# An Antibody Fv on the Surface of Rpo5

The surface that this antibody fragment covered on Rpo5, a subunit of archaeal DNA-directed RNA polymerase, ran from a helix across neighbouring strands to a short loop. It mixed hydrophobic side chains with charged ones and exposed backbone.

Target sequence: MPRKFDVLEHELVPKHVLLSKEEANRLLKAMGLKKSELPWIYSTDPVARALKAKPGDVIMIIRQSPTAGESVAFRLVMRG

Starting Fv: VH: QVQLQESGPGLVKPSETLSLTCTVSGFSISRYDLHWVRQAPGKGLEWLGVIETNTATYYNTPFTSRLTISVDTSKNQFSLKLSSVTAADTAVYYCARLDMGVLYHWGQGTLVTVSS VL: EIVLTQSPDFQSVTPKEKVTITCRASQSVNINLHWYQQKPDQSPKLLIKHAALSASGIPSRFSGSGSGTDFTLTINSLEAEDAATYYCQQSRSGPDTFGQGTKLEIK

Modelled complex:
């Protein structure tokens, strides 16, 4: 587990979670989505590097709203 | 090692202010959103409100005029005040920490009875 | 406000049976739906997060499915210790809301 990353701790950056293969498969199945339908993030992106994400991994992005809402988005890690 | 513990008076008189403190250990309260949830005896869970890391608060609609959530970072505590209580406010009160979008860590709860 | 309606309210169950509990949201909550177990005199315990992901340390007999408005918690081969009240909770839109609960008792 990375201890701390400057980019991950920045107040303006939403929380990013690297999913396990099983977690990614379960969530995509629940949503009826394929990995190929996900927006990309390159493995060279500072956030992907901080998470030690590899091509083929899926990152879940969690944004909290001050008005008490959560939005969840996904990115497929691509070789950059 | 993450722990939350509610404390405060177990009995509060009608029309007075219910005041509870949640003392936490194993983390800094300035880094996490902190929630209050209650449960009337024999009933379901009711979300009361949240204090976010930027100290913004959001309260469930029925409580906006009566509820105050605040934080004391020097004591690693956050608190709930609910004014003008009635018997309907009798409940077990829980504090909880949001972890990656989910209420993962809960205190053990404390019963507050509103009675004359 | 998003209303969560669970079904059934109560079920008397036999060990080793498969048990299914549903949660219906009044509007889409995407995958922002979580399941908790609560035993008498205990605080809620997270079982399933984001519709389908197990919380840490949760037995594999618990699983969740669904997205949008219709969600299911499944206990695949019930054990006696699973007698408890189960709640769904949404975090998609404030205020957070809980279902009314489903109580499971052992026959």
């Amino acid at each position: 587990m990375p201890r701390k990353f400057d980019v991950l701790e920045h107040e303006l950056v939403p929380k990013h979670v690297l999913l396990s293969k099983e977690e990614a498969n379960r969530l995509l199945k629940a949503m009826g989505l394929k990995k190929s339908e996900l927006p990309w993030i390159y493995s060279t992106d500072p956030v992907a590097r901080a998470l030690k994400a590899k091509p083929g991994d899926v990152i879940m992005i969690i944004r909290q709203s001050p008005t008490a809402g959560e939005s969840v988005a996904f990115r497929l890690v691509m070789r950059g | 090692q993450v722990q939350l513990q509610e404390s405060g008076p177990g009995l509060v008189k009608p029309s007075e202010t219910l005041s509870l403190t949640c003392t936490v250990s194993g983390f800094s309260i300035s880094r996490y959103d902190l929630h209050w949830v209650r449960q009337a005896p024999g009933k379901g869970l009711e979300w009361l409100g949240v204090i976010e890391t930027n100290t913004a608060t959001y309260y469930n609609t029925p409580f906006t005029s009566r509820l105050t959530i605040s934080v004391d970072t020097s004591k690693n505590q956050f608190s709930l005040k609910l004014s003008s209580v009635t018997a309907a406010d009798t409940a077990v009160y829980y504090c909880a920490r949001l972890d990656m979008g989910v209420l993962y860590h809960w205190g053990q709860g404390t019963l507050v009875t509103v009675s004359s | 406000e998003i209303v969560l309606t669970q079904s059934p309210d109560f079920q008397s169950v036999t060990p080793k049976e498969k048990v299914t509990i549903t949660c219906r949201a009044s509007q889409s909550v995407n995958i922002n739906l979580h399941w908790y177990q609560q035993k008498p005199d205990q605080s809620p315990k997270l079982l399933i997060k984001h519709a389908a992901l197990s919380a840490s340390g949760i037995p594999s007999r618990f699983s969740g499915s669904g997205s949008g408005t219709d969600f299911t918690l499944t206990i695949n081969s019930l054990e006696a210790e699973d007698a408890a009240t189960y709640y769904c909770q949404q975090s998609r839109s404030g205020p957070d809301t809980f279902g009314q609960g489903t109580k499971l008792e052992i026959k």

Structures and outcomes alike were computed rather than measured, each effect coming from a comparison of predicted interfaces. Every round altered the incumbent, the best design up to that point. HC and LC mark the binder's heavy and light chains, and residues without either label belong to the target. Numbering is sequential along each chain.

## The strands and their exposed edge

Round 1 combined HC Thr55Gly/Met100Asn with LC His50Phe, and the modelled interface improved. LC His50 had hydrogen-bonded to Glu70, whereas the phenylalanine lay against Met60, Ile62, Glu70 and Val72, a mostly hydrophobic patch that plausibly suited a nonpolar ring. LC Arg92 also gained a backbone hydrogen bond with Glu70. HC position 100 still touched Lys15 and Val17, and HC position 55 had no lasting contact in either form. The credit could not be divided, and all three substitutions were carried forward.

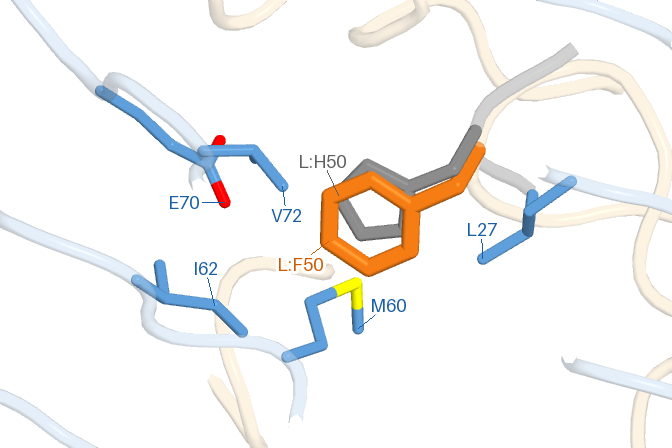
LC His50Phe is shown with the old side chain gray, the new one orange, and target Leu27, Met60, Ile62, Glu70 and Val72 blue. In every panel, a dashed line is a polar contact in that particular model; a bond that most other predictions lack is treated as absent in the text.

With LC Asn32Ile in round 2, predicted affinity fell sharply. The asparagine had hydrogen-bonded to the backbone of Glu70. Isoleucine touched Glu70, Ser71 and Val72, but its side chain could not supply that bond, which was probably an anchor. The pose shifted, and LC Ile31 lost Phe74.

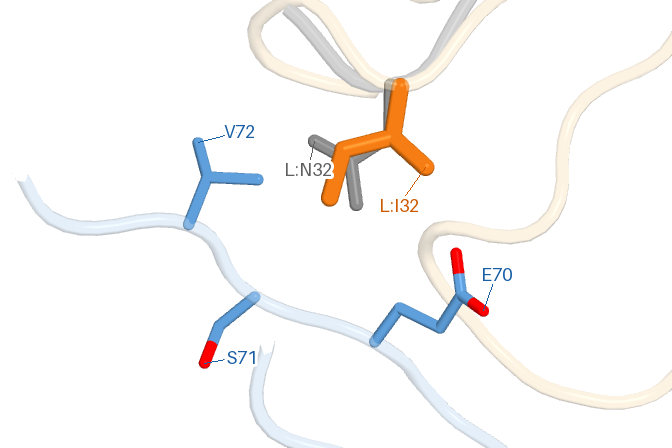
LC Asn32Ile is shown beside target Glu70, Ser71 and Val72.

Round 3 tried HC Gly101Gln, with a strongly negative predicted effect. The glycine had only grazed Ile62, Gln64 and Glu70. The variant could not be placed reliably, so the glutamine's contacts were unknown.

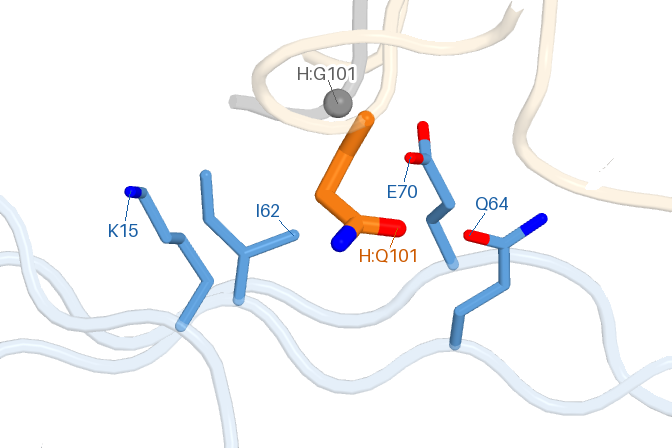
HC Gly101Gln appears with target Lys15, Ile62, Gln64 and Glu70.

HC Gly101Tyr, in round 4, was also expected to hurt badly. The ring reached Lys15, Ile62, Gln64 and Glu70, and LC Ala52 met Arg26, but HC Arg31 lost its salt bridge to Glu9 and HC Asn100 left Val17. Taken with the glutamine, this suggested that the loop needed glycine's small size or backbone freedom.

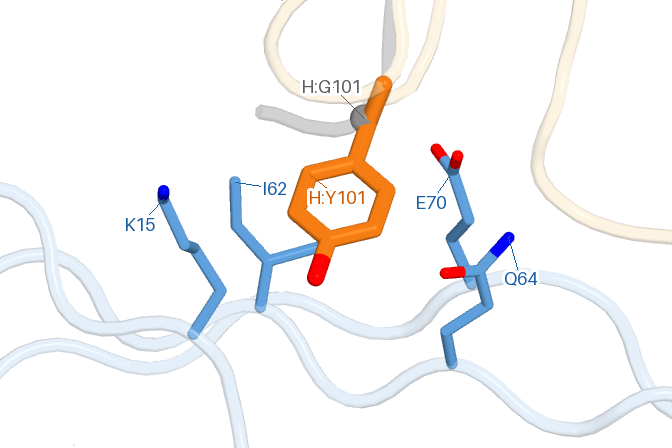
HC Gly101Tyr is drawn among target Lys15, Ile62, Gln64 and Glu70.

Round 5 introduced LC Asp96Trp, and predicted affinity rose. The aspartate, in CDR-L3, had made no stable contact, while tryptophan hydrogen-bonded to the backbone of Ala68. HC Tyr58 gained a bond to the Pro66 backbone and settled against Thr67 and Ala68. This closer hold on the target's loop apparently outweighed the loss of the salt bridge from HC Arg31 to Glu9, and the variant became the incumbent.

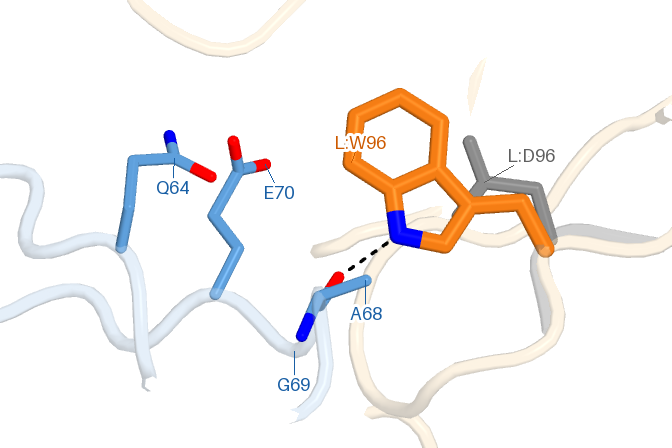
LC Asp96Trp is shown near target Gln64, Ala68, Gly69 and Glu70.

In round 6, HC Asn100Tyr/Gly101Thr came with LC Phe50His, and the modelled interface deteriorated markedly. The histidine regained its bond to Glu70 but gave up Met60, Ile62 and Val72. HC Tyr100 kept Lys15 without Val17, and HC Thr101 rested on Ile62 and Glu70. Uncovering the hydrophobic patch and replacing the glycine were both plausible costs, though neither was isolated here.

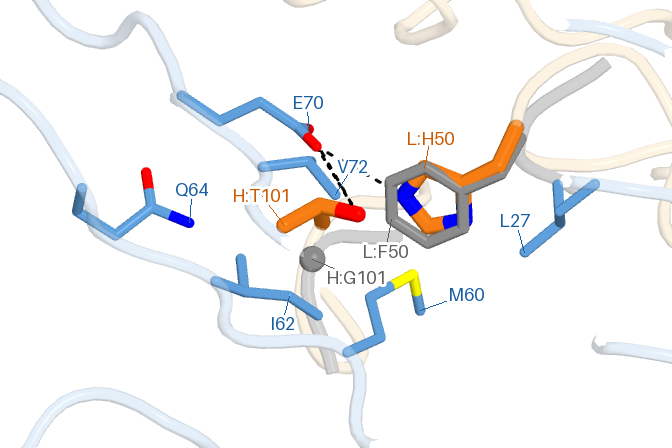
LC Phe50His and HC Gly101Thr appear with target Met60, Ile62, Gln64, Glu70 and Val72.

## CDR-L2 and the target helix

Round 7 made LC Phe50Leu/Ala52Tyr/Ser54Gln, and the predicted effect was strongly negative. In the incumbent, LC Phe50 covered the hydrophobic patch, LC Ala52 brushed Arg26 and Leu27, and LC Ser54 just reached Arg26. No dependable pose emerged for the variant, so contacts could not assign the blame.

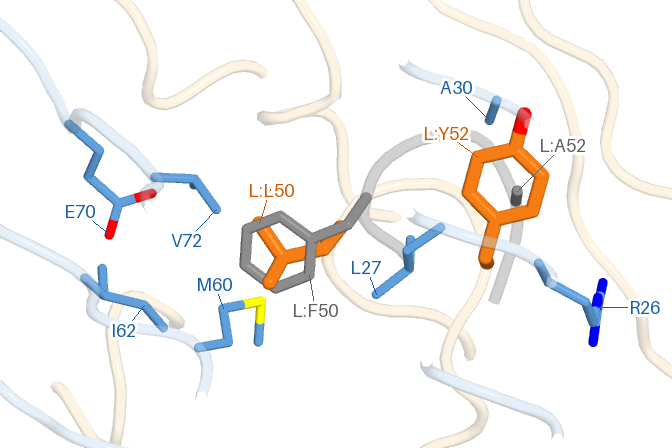
LC Phe50Leu/Ala52Tyr is shown with target Arg26, Leu27, Ala30, Met60, Ile62 and Val72.

Predicted affinity fell steeply with LC Leu53His in round 8. Leucine had rested against Glu23 and Leu27 on the helix. A flat, more polar ring may have fitted there poorly, although the variant's placement was too uncertain to show it.

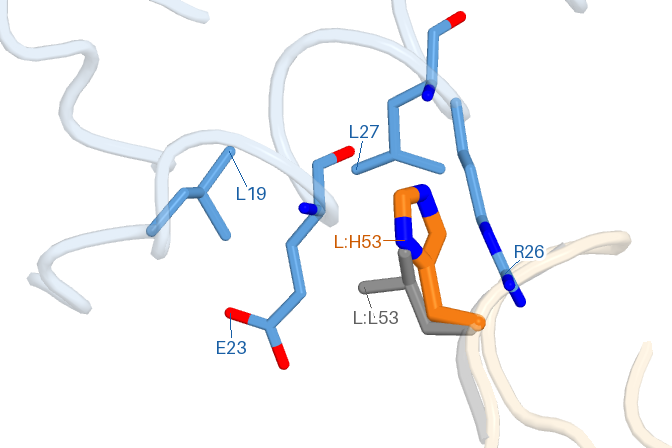
LC Leu53His is laid onto the earlier pose beside target Leu19, Glu23, Arg26 and Leu27.

Round 9 tested LC Leu53Tyr, which was expected to hurt greatly. Again the complex could not be modelled with confidence, leaving open what replaced leucine's contacts with the helix.

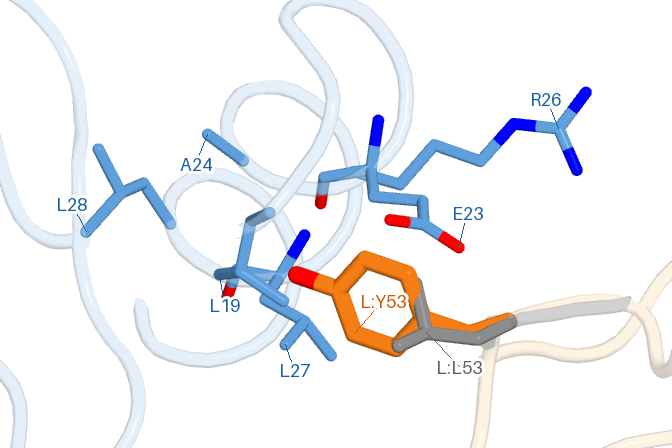
LC Leu53Tyr is superimposed on the earlier pose near target Leu19, Glu23, Arg26 and Leu27.

Under LC Ala52Asp, in round 10, the modelled interface deteriorated severely. Alanine had lightly touched Arg26 and Leu27. Aspartate might in principle have paired with the arginine, but no trustworthy pose was found. A charge so close to Leu27 may have been costly.

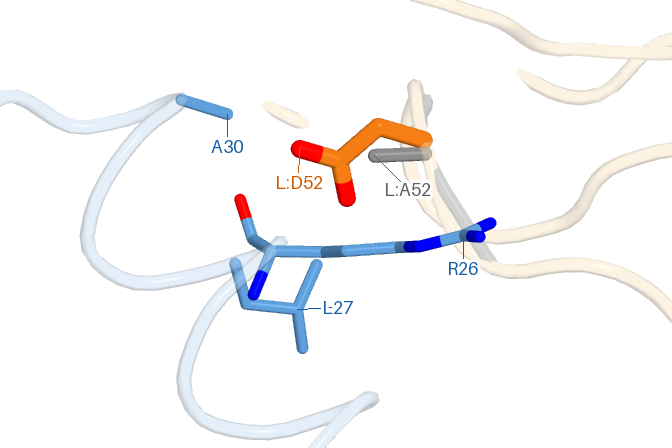
LC Ala52Asp is overlaid on the earlier pose with target Arg26, Leu27 and Ala30.

## CDR-H2 and the target loop

Round 11 brought HC Glu52His, and the predicted effect was positive. Glutamate had merely skimmed Gln64 and Ser65. Histidine lay against Leu12 and Pro66 and hydrogen-bonded to the backbones of Ser65 and Pro66, its polar ring seemingly matching a site that offered both nonpolar surface and peptide groups. HC Trp47, HC Asn54 and HC Leu98 gained contact with Ala68, Leu12 and Gln64 respectively, while HC Tyr58 released Pro66 and HC Asn100 left Lys15. The histidine joined the incumbent.

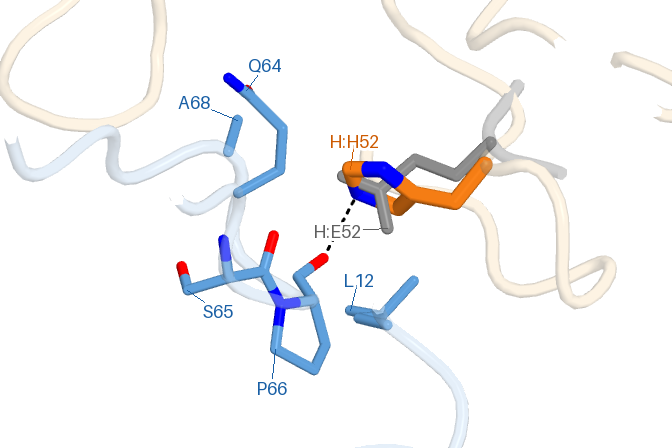
HC Glu52His is drawn with target Leu12, Gln64, Ser65, Pro66 and Ala68.

HC Tyr58Leu followed in round 12, and predicted affinity fell a long way. Leucine touched Thr67 and Ala68 as tyrosine had, but HC Trp47 lost Ala68, and HC His52 lost Leu12 and its bond to Ser65. The aromatic ring may therefore have helped to position its neighbours.

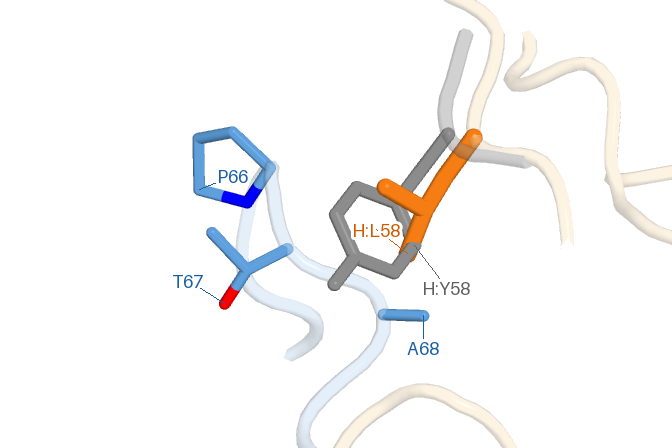
HC Tyr58Leu appears beside target Pro66, Thr67 and Ala68.

## Around Glu70 and the helix

Round 13 paired HC Val102Arg with LC Ile31Val/Ser91His, to a strongly negative predicted effect. The arginine lost valine's faint touch on Glu70 and found no steady partner. LC Val31 kept Met31 and added Leu27, and LC His91 preserved serine's interactions with Glu70. These local changes explained little, but farther away HC His52 and HC Asn54 parted from Leu12, and the bond from HC His52 to Ser65 disappeared.

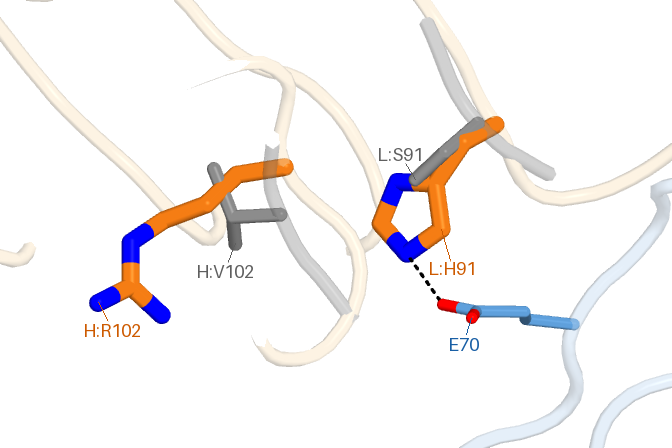
LC Ser91His and HC Val102Arg are shown with target Glu70.

Round 14 applied LC Leu53Tyr to the newer incumbent, and the modelled interface deteriorated greatly. Tyrosine hydrogen-bonded to Glu23 and kept leucine's contacts with Glu23 and Leu27, though not Arg26. The salt bridge from HC Arg31 to Glu9 returned, but HC His52 and HC Asn54 lost Leu12, and LC Asn32 lost a bond to Glu70. The bulkier side chain perhaps nudged the whole Fv.

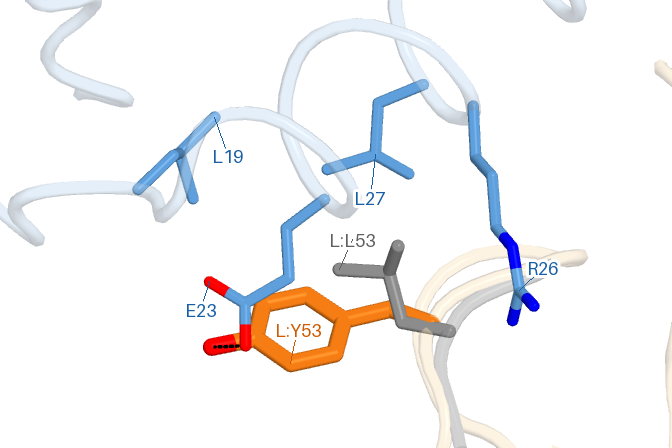
LC Leu53Tyr is drawn beside target Leu19, Glu23, Arg26 and Leu27.

The substitutions of round 15, HC Asn100Tyr and LC Ser91Asp/Gly94Leu, were expected to hurt severely. LC Asp91 kept the backbone bond with Glu70 but replaced serine's other hydrogen bond with a negative charge beside that glutamate. LC Leu94 touched Thr67, Ala68 and Gly69 without glycine's backbone bond to Ala68. HC Tyr100 reached Lys15 as well as Val17, while HC Trp47 and HC His52 lost contacts. Repulsion and the missing backbone bond were likely contributors, but could not be separated.

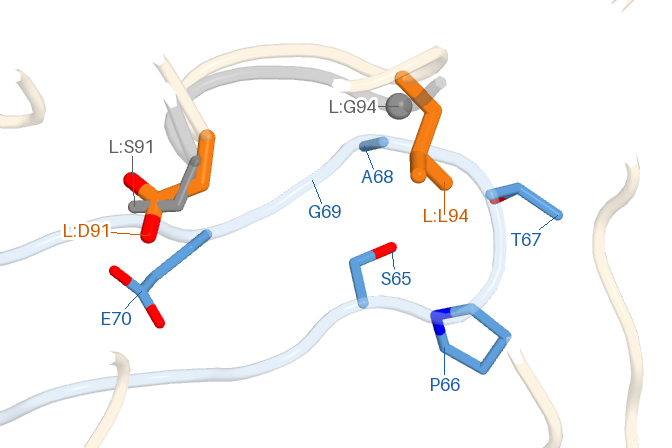
LC Ser91Asp/Gly94Leu appears with target Ser65 through Glu70.

In round 16, LC Leu53Phe made predicted affinity fall sharply. The ring kept Glu23 and Leu27 and exchanged Arg26 for Met60. HC His52 and HC Asn54 again lost Leu12, and LC Gly94 lost its bond to Ala68. Since histidine, tyrosine and phenylalanine had all fared poorly, shape probably mattered more here than polarity.

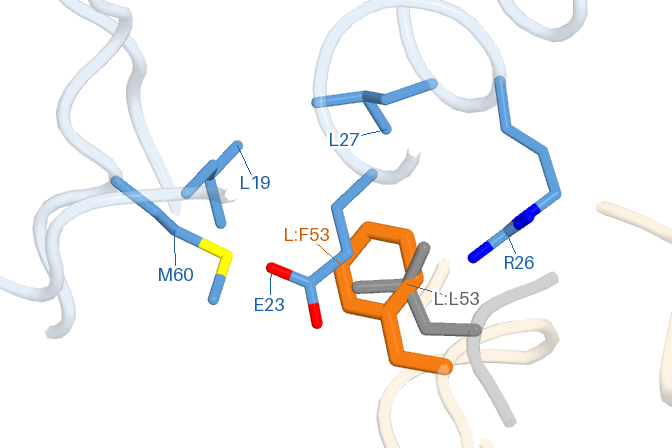
LC Leu53Phe is shown with target Leu19, Glu23, Arg26, Leu27 and Met60.

## The interface as a whole

The best design was the incumbent from round 11, carrying HC Glu52His/Thr55Gly/Met100Asn and LC His50Phe/Asp96Trp. Its interface was modelled with confidence and ranked far above that of the start.

Final Fv: VH: QVQLQESGPGLVKPSETLSLTCTVSGFSISRYDLHWVRQAPGKGLEWLGVIHTNGATYYNTPFTSRLTISVDTSKNQFSLKLSSVTAADTAVYYCARLDNGVLYHWGQGTLVTVSS VL: EIVLTQSPDFQSVTPKEKVTITCRASQSVNINLHWYQQKPDQSPKLLIKFAALSASGIPSRFSGSGSGTDFTLTINSLEAEDAATYYCQQSRSGPWTFGQGTKLEIK

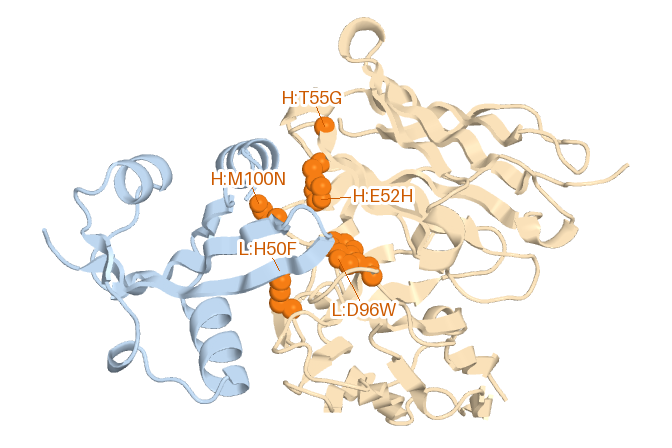
The final complex shows the target in pale blue and the binder in pale orange, with side chains that differ from the start as orange spheres.

The predictions favoured a binder that hydrogen-bonded to the target's backbone between Ser65 and Glu70. HC His52 and LC Trp96 supplied rings able both to pack and to bond, supported by aromatic HC Tyr58. Polar LC Asn32 and LC Ser91 held Glu70, while LC Arg92 and LC Gly94 contributed through their backbones. Alongside, the favoured design placed nonpolar LC Phe50 over Met60, Ile62 and Val72, and branched, aliphatic LC Leu53 against the helix.

The predictions disfavoured rings at LC 53, larger replacements for HC Gly101 or LC Ala52, aliphatic replacements for LC Asn32 or HC Tyr58, and probably negative charge beside Glu70. Added contacts at one position tended not to pay when they loosened the hold on Leu12 or on the target's backbone.